Review of a minibinder design against CdiI

The target was the ribonuclease toxin immunity protein CdiI from Paracoccus.

Target sequence: MRNRIELPDSMYPIQSFFNSLRERDFLDALDSFAQGCGFSIEGASCSFPVNLSEDLGGREDQYGYIEFWTYSGNQEVRVSFPDFMTFLGTAADNEIAYDPKMQSRIEEKMLAISEKVKGMEDRYRKAHGVIT

Starting binder sequence: MSEATAREILRHARRIAFEVARSSKAPVTEGSKEVELENGARYRIFYTVIRLSDDDPPAYQGRARAELLEPAPPQ

Folding the sequences together gives this model.
């Protein structure tokens, strides 16, 4: 367990997810996010639109959010795609501060994730008639 | 199926995936479990839990689907 992010109690599933990841698991979670997929560990999960579509039905592009869940209290929090990138960015910065030798590896994955998440947001907006 | 029912089933599926990942070292675990919803309806959840690491705790990925066994009793 590593302090990557500190959030209010109302956002506990986000804090629980990022702070429950060990070093290897953090990198593995980033790899999964870069593939457009969520990740689960230790009674915490981060579900992307593809996971929500599989679990709840419907099309991927009808989900305009990423969902964090924690086993403790059976809590969920949904976040917008920009807010997800903000939380992930905070966690990644703190991981780099903890282990500076990982900086280039983490930054490379963050670029890939940013591209994937932007694509999800664009598909959601297009499916819902948002003019940009 | 209503969104409220789908959400309740998802909560059970997430709990089951966590419990399976804790109790099984197998790379892939498949099975089913009966659950009862708050309104008394009964479902069978068919799950697949893919273990992504040999660590403790493991990283994992869960998938599930559900079939209605018995509808909610009359009020």
């Amino acid at each position: 367990m590593r302090n990557r992010i500190e959030l209010p109690d109302s956002m506990y599933p986000i804090q629980s997810f990022f702070n429950s990841l060990r070093e290897r698991d953090f990198l593995d979670a980033l790899d999964s996010f870069a593939q457009g997929c969520g990740f689960s560990i230790e009674g915490a999960s981060c579900s992307f639109p593809v996971n929500l579509s599989e679990d709840l039905g419907g099309r991927e592009d009808q989900y305009g959010y990423i969902e964090f869940w924690t086993y403790s209290g059976n809590q969920e929090v949904r976040v917008s795609f920009p807010d997800f990138m903000t939380f992930l960015g905070t966690a990644a910065d703190n991981e780099i501060a903890y282990d500076p030798k990982m900086q280039s590896r983490i930054e490379e994955k963050m670029l890939a994730i940013s591209e994937k998440v932007k694509g999800m947001e664009d598909r959601y907006r297009k499916a819902h008639g948002v003019i940009t | 199926m209503s969104e409220a029912t789908a959400r309740e089933i998802l909560r059970h599926a997430r709990r089951i995936a966590f419990e399976v990942a804790r109790s099984s070292k197998a790379p892939v675990t498949e099975g089913s479990k009966e659950v009862e919803l708050e309104n008394g309806a009964r479902y069978r959840i068919f799950y697949t839990v893919i273990r992504l690491s040999d660590d403790d705790p493991p990283a994992y990925q869960g998938r599930a689907r559900a079939e209605l066994l018995e509808p909610a009793p009359p009020q």

All structures and outcomes described here were predicted by a model, and none was measured in an experiment.

The first variant introduced R14Q into the starting design, which served as the template, meaning the best design so far. In the binder's first helix, R14 hydrogen-bonded to target S47, formed a salt bridge with E67 and lay against W69. In this model, R14Q appeared to leave the binder much worse at binding the target. The variant could not be placed reliably on CdiI. Glutamine can hydrogen-bond but is shorter and uncharged, so the loss of the pairing with E67 was a plausible cause.

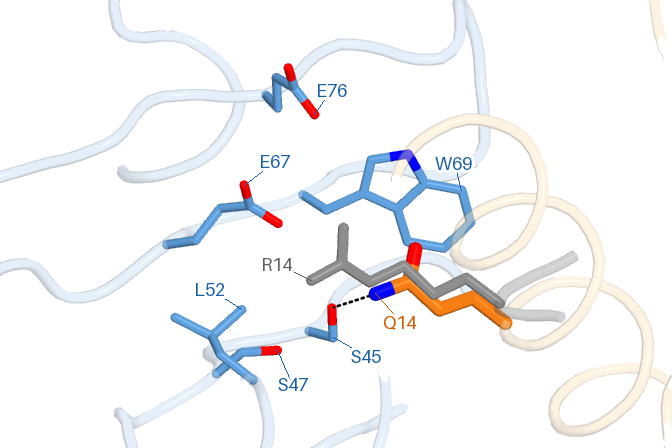
R14Q near target S47, E67 and W69, with the old side chain in gray, the new one in orange and target residues in blue. The close-ups each come from a single predicted structure, whose polar contacts are dashed; only those that persist from model to model count as bonds in the text.

G62L changed a glycine in the binder's third strand that had no consistent contact with the target. The mutation was predicted to weaken the interaction greatly, and the model settled on no trustworthy complex. Contacts did not explain this, though the strand may have needed glycine's flexibility or lacked room for a side chain.

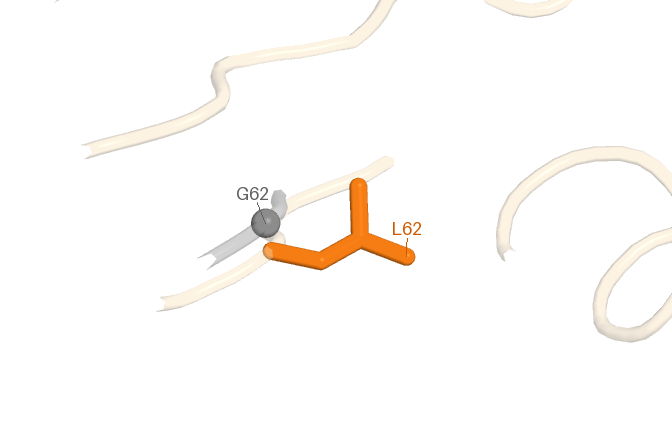
G62L, with no target residue near enough to be drawn.

F18L and E19L were tried together in the first helix, where F18 rested on target E42, G43 and Y71, and E19 only grazed Y71. This variant was predicted to bind less avidly than the template. L18 kept the same neighbors, L19 had no lasting contact, and binder R22 gained a salt bridge with target E42. Leucine may have covered this patch less well than a flat aromatic ring, but the two mutations were not separated.

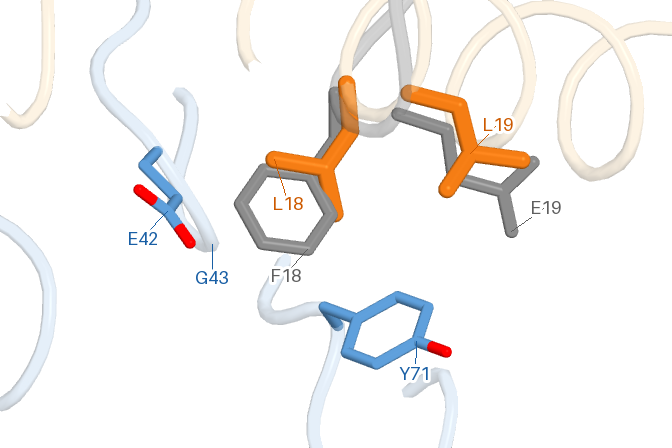
F18L and E19L beside target E42, G43 and Y71.

Y60D and R63K both altered the third strand. Binder Y60 made a backbone-to-backbone hydrogen bond with target S40 and packed against S40 and I41, while R63 formed a salt bridge with target E54. The computed effect was strongly unfavorable for binding, and no dependable binding mode emerged. Aspartate replaced a broad ring with a small acid near an already acidic surface, and lysine kept the charge with less reach. Either could have been responsible.

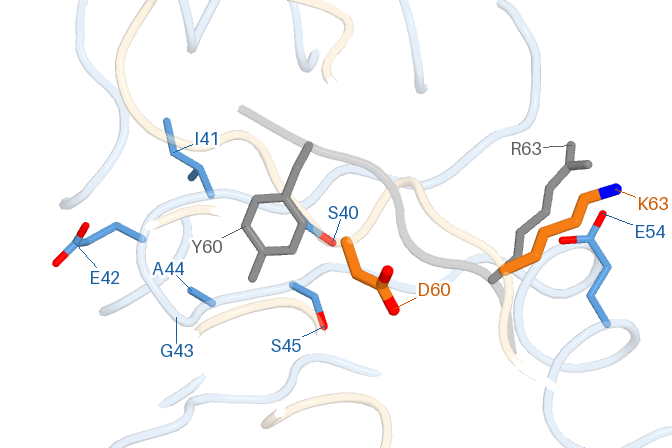
Y60D and R63K, overlaid on the earlier design's pose, near target S40, I41 and E54.

F18I changed only the helix phenylalanine that lay on target E42, G43 and Y71. In summary, it was a predicted setback, and the binder's position on the target became uncertain. Isoleucine branches close to the backbone and has no ring. Together with the leucine variant, this suggested that hydrophobicity alone was not enough at position 18.

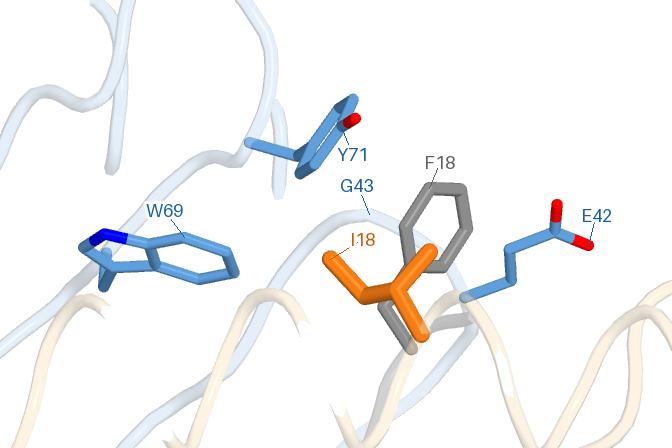
F18I near target E42, G43, W69 and Y71.

The next variant combined R11K and P58L. In the helix, R11 packed against target N74 and paired with E76, while the loop residue P58 brushed S40, I41 and E42. In this model, the pair appeared to leave the binder far worse at binding, with no convincing placement. Lysine offers fewer hydrogen-bonding options than arginine, and removing proline may have loosened the loop. Their separate costs remained unknown.

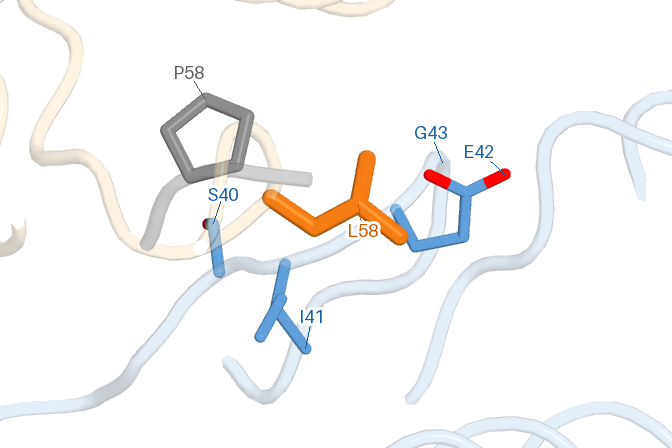
P58L, overlaid on the earlier design's pose, near target S40, I41, E42 and G43.

L10K came with I50T. The helix residue L10 sat against target D55 and L56, whereas I50, in the second strand, made no regular target contact. The pair was predicted to weaken the interaction. K10 formed a salt bridge with target D55 but no longer touched L56, and T50 stayed clear of the target. Binder R7 moved from target Y65 toward E76. The new charge pair may not have repaid the lost packing, or I50T may have disturbed the binder's fold.

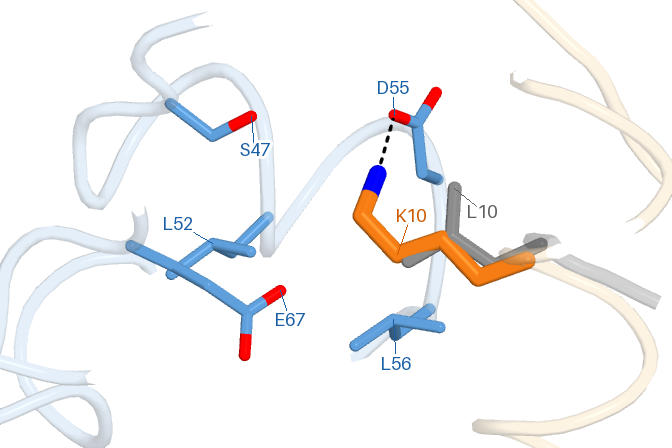
L10K near target L52, D55, L56 and E67.

R14T replaced the helix arginine that engaged target S47, E67 and W69. The variant was expected to bind far less avidly than the template, and it could not be positioned with confidence. Threonine was probably too short to reach these partners, and, like glutamine, it offered E67 no opposite charge.

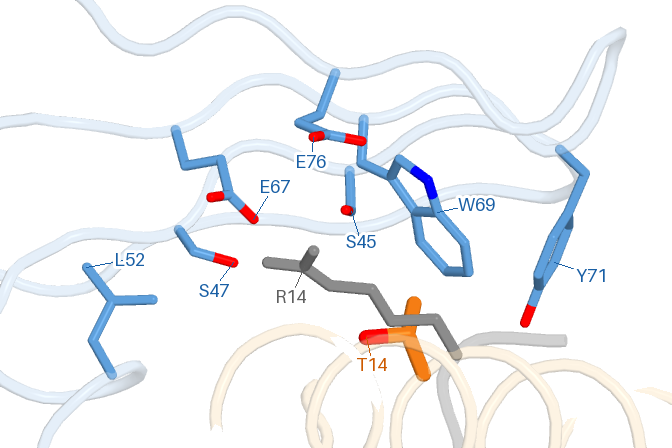
R14T near target S47, E67 and W69.

L10M and R15W changed two helix residues, L10 against target D55 and L56, and R15 against target Y71. Their joint effect was modelled as highly unfavorable for binding. No reliable complex was available to show why. Tryptophan might have been too bulky beside Y71, or flexible methionine might have packed less firmly than leucine.

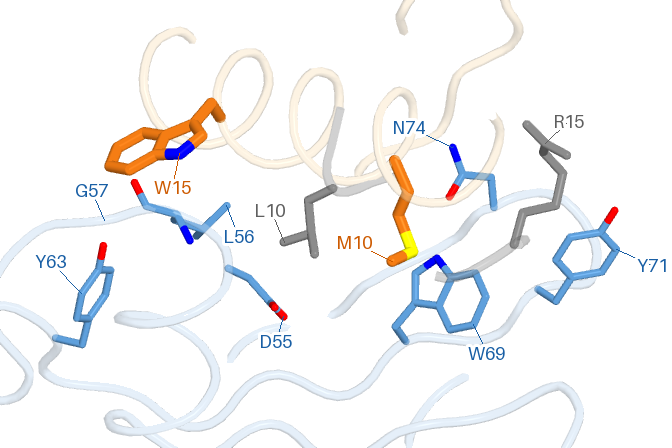
L10M and R15W near target D55, L56, W69 and Y71.

R14V put a small hydrophobic residue in place of the arginine contacting target S47, E67 and W69. The prediction amounted to a major setback, again without a credible bound arrangement. Valine can supply neither the hydrogen bond nor the salt bridge, and its branched shape is a poor match for a helix.

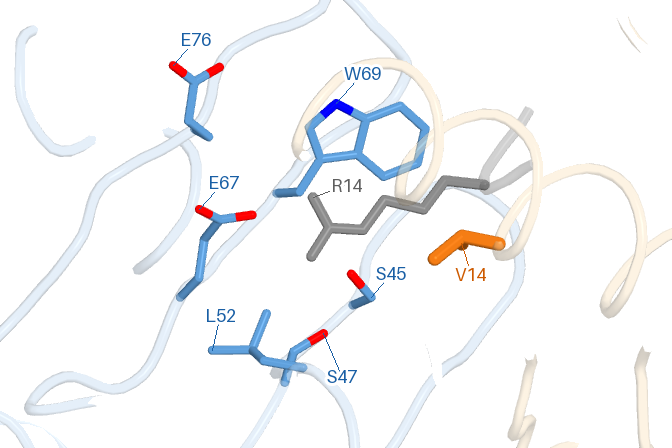
R14V near target S47, E67 and W69.

R14L was paired with P57D. Besides the arginine's contacts with target S47, E67 and W69, this involved a loop proline that packed on target E42 and hydrogen-bonded through its backbone to target R22. The binder appeared much worse at binding in this model, and its placement was unresolved. Aspartate may have been repelled by E42, but the earlier substitutions suggested that losing R14 could alone account for the result.

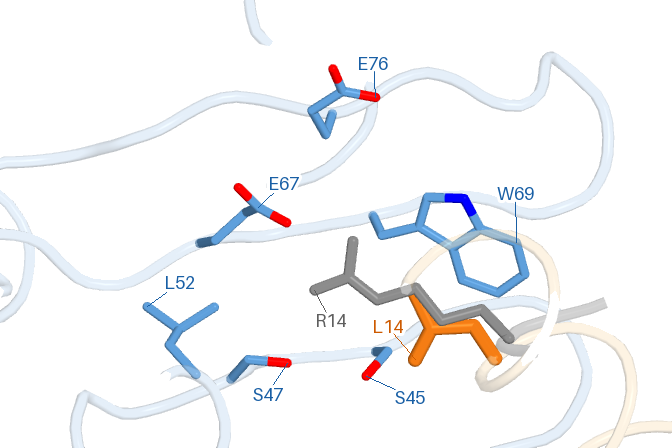
R14L near target S47, L52, E67 and W69.

L10R changed the helix leucine that lay against target D55 and L56. It was predicted to strengthen the interaction, and the variant became the template. R10 formed a salt bridge with target D55, packed against L52 and hydrogen-bonded to the L52 backbone, although it also approached the like-charged R78. Binder R7 exchanged target Y65 and E67 for E76, and binder Q61 gained a hydrogen bond to the target G38 backbone. Arginine's reach and hydrogen bonding probably mattered beyond its charge, since lysine had not engaged L52, though that comparison was clouded by I50T.

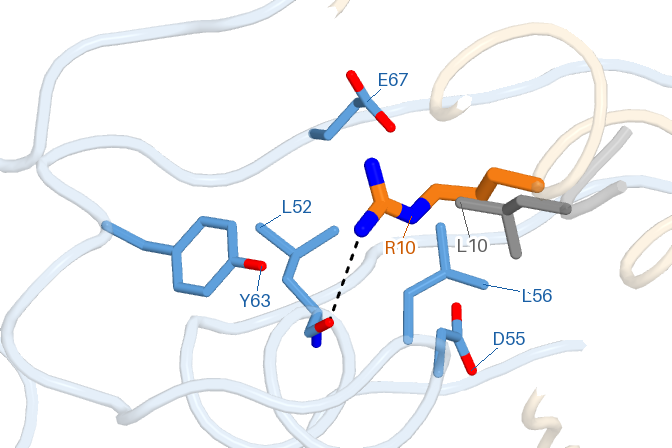
L10R near target L52, D55, L56 and E67.

S53T and Q61H were then added together. The loop residue S53 had no persistent target contact, and Q61, in the third strand, hydrogen-bonded to the backbone of target G38. The variant was expected to bind more avidly than the template, and both mutations were carried forward. T53 lightly touched target D28, while H61 hydrogen-bonded to target E54. Histidine can donate a hydrogen bond to an acid, which offered one explanation, but neither mutation was tested alone.

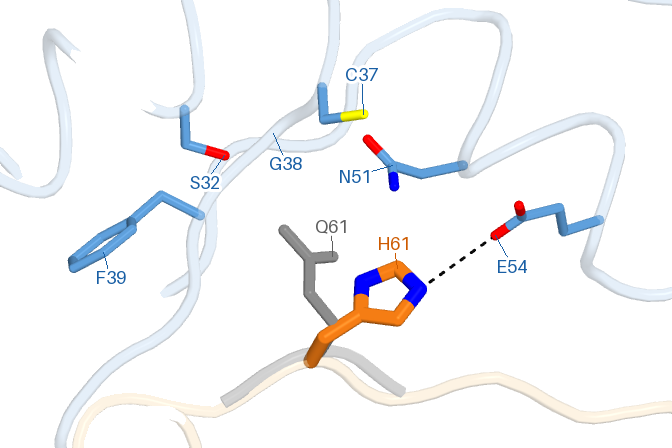
Q61H near target G38, F39, N51 and E54.

R10A removed the helix arginine's contacts with target L52 and D55. The computed effect was very unfavorable for binding. A10 made only glancing contact with target D55 and L56. Binder R7 returned to target Y65 and E67, and binder A64 lost a backbone hydrogen bond to target D55. A long side chain at position 10 seemed to help seat neighboring parts of the binder too.

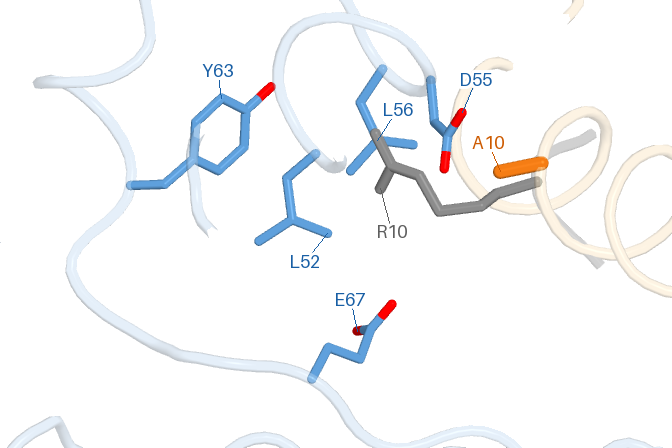
R10A near target L52, D55, L56 and E67.

R15I replaced the helix arginine resting on target Y71. The result was a predicted improvement, and this variant became the template. I15 also packed against Y71, so the contacts alone did not explain the gain. Arginine had formed no salt bridge here, and a compact hydrophobic side chain may have covered the ring more efficiently. The tryptophan tried earlier was much larger and had come with a second mutation.

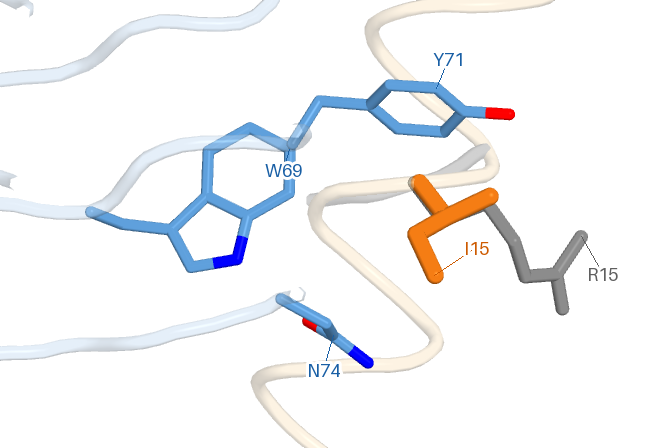
R15I near target W69, Y71 and N74.

P58V changed the loop proline that skimmed target S40, I41 and E42. In this model, it appeared to leave the binder worse at binding. Yet V58 packed against E42 and hydrogen-bonded to it through the backbone, binder R10 paired with target E67, and binder L52 reached target F39. Binder D55 moved away from target D25 and D28, but binder D56 approached the like-charged E42. The added contacts may have been outweighed by the loss of proline's rigidity.

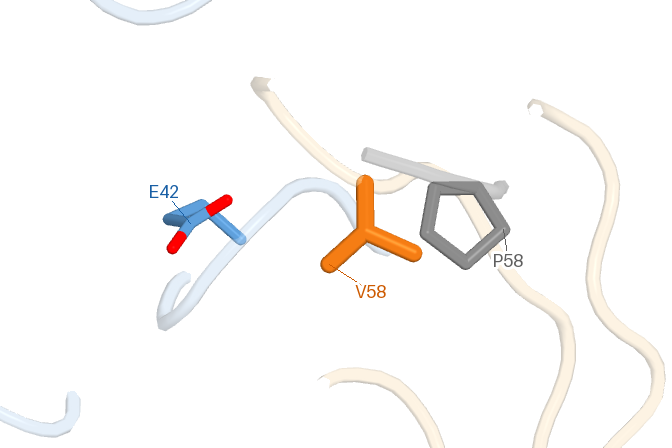
P58V beside target E42.

N39D was then combined with P58V, changing a loop asparagine with no stable target contact along with the proline at the edge of target S40, I41 and E42. The combination was predicted to weaken the interaction. D39 stayed off the target, and V58 made the same contacts as before. This time binder D56 did not approach E42, which made that repulsion a less likely explanation than the missing proline.

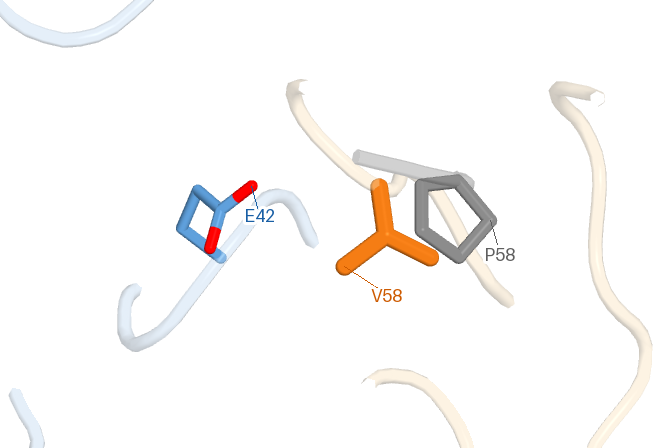
P58V beside target E42, in the variant that also carried N39D.

D56P replaced a loop aspartate whose backbone hydrogen-bonded to target R22. The variant was predicted to bind about as well as the template and was not kept. P56 preserved the hydrogen bond, which evidently did not need the aspartate side chain. Some like-charge approaches disappeared, including those of binder D55 to target D25 and D28, without a clear benefit.

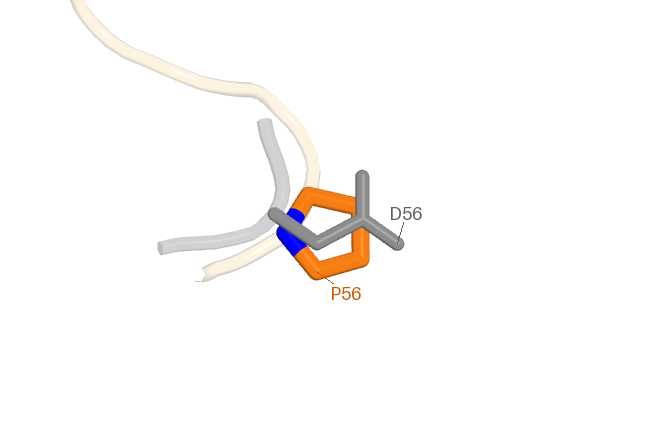
D56P, with no target residue near enough to be drawn.

The best design carried L10R, R15I, S53T and Q61H. It was predicted to bind far better than the starting design, with a confidently modelled interface.

Final binder sequence: MSEATAREIRRHARIIAFEVARSSKAPVTEGSKEVELENGARYRIFYTVIRLTDDDPPAYHGRARAELLEPAPPQ

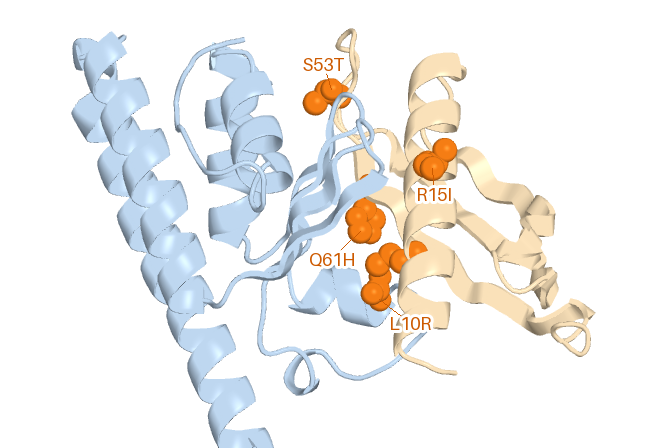
The final complex, with the target in pale blue, the binder in pale orange and side chains that differ from the start as orange spheres.

The predictions favored a helix presenting long, basic side chains to the target's acidic surface. Binder R14, engaging target S47, E67 and W69, was the clearest requirement, as every variant lacking it fared far worse. Arginine was also preferred at position 10, where the final model retained packing against target L52 but not the salt bridge with D55. Binder R7 and R11 both paired with target E76, although neither was changed in isolation. Around target Y71, the model preferred an aromatic ring at binder position 18 and isoleucine over arginine at position 15.

On the binder's loop and third strand, the predictions supported keeping P58 and G62. With less certainty, since they were changed only in pairs, they also supported P57, Y60 against target S40 and I41, and H61 and R63 beside target E54. Position 56 accepted proline. The changes to avoid were short or uncharged residues at 14, alanine at 10, aliphatic residues at 18, a bulky residue at 62, and giving up the proline at 58 for extra contacts.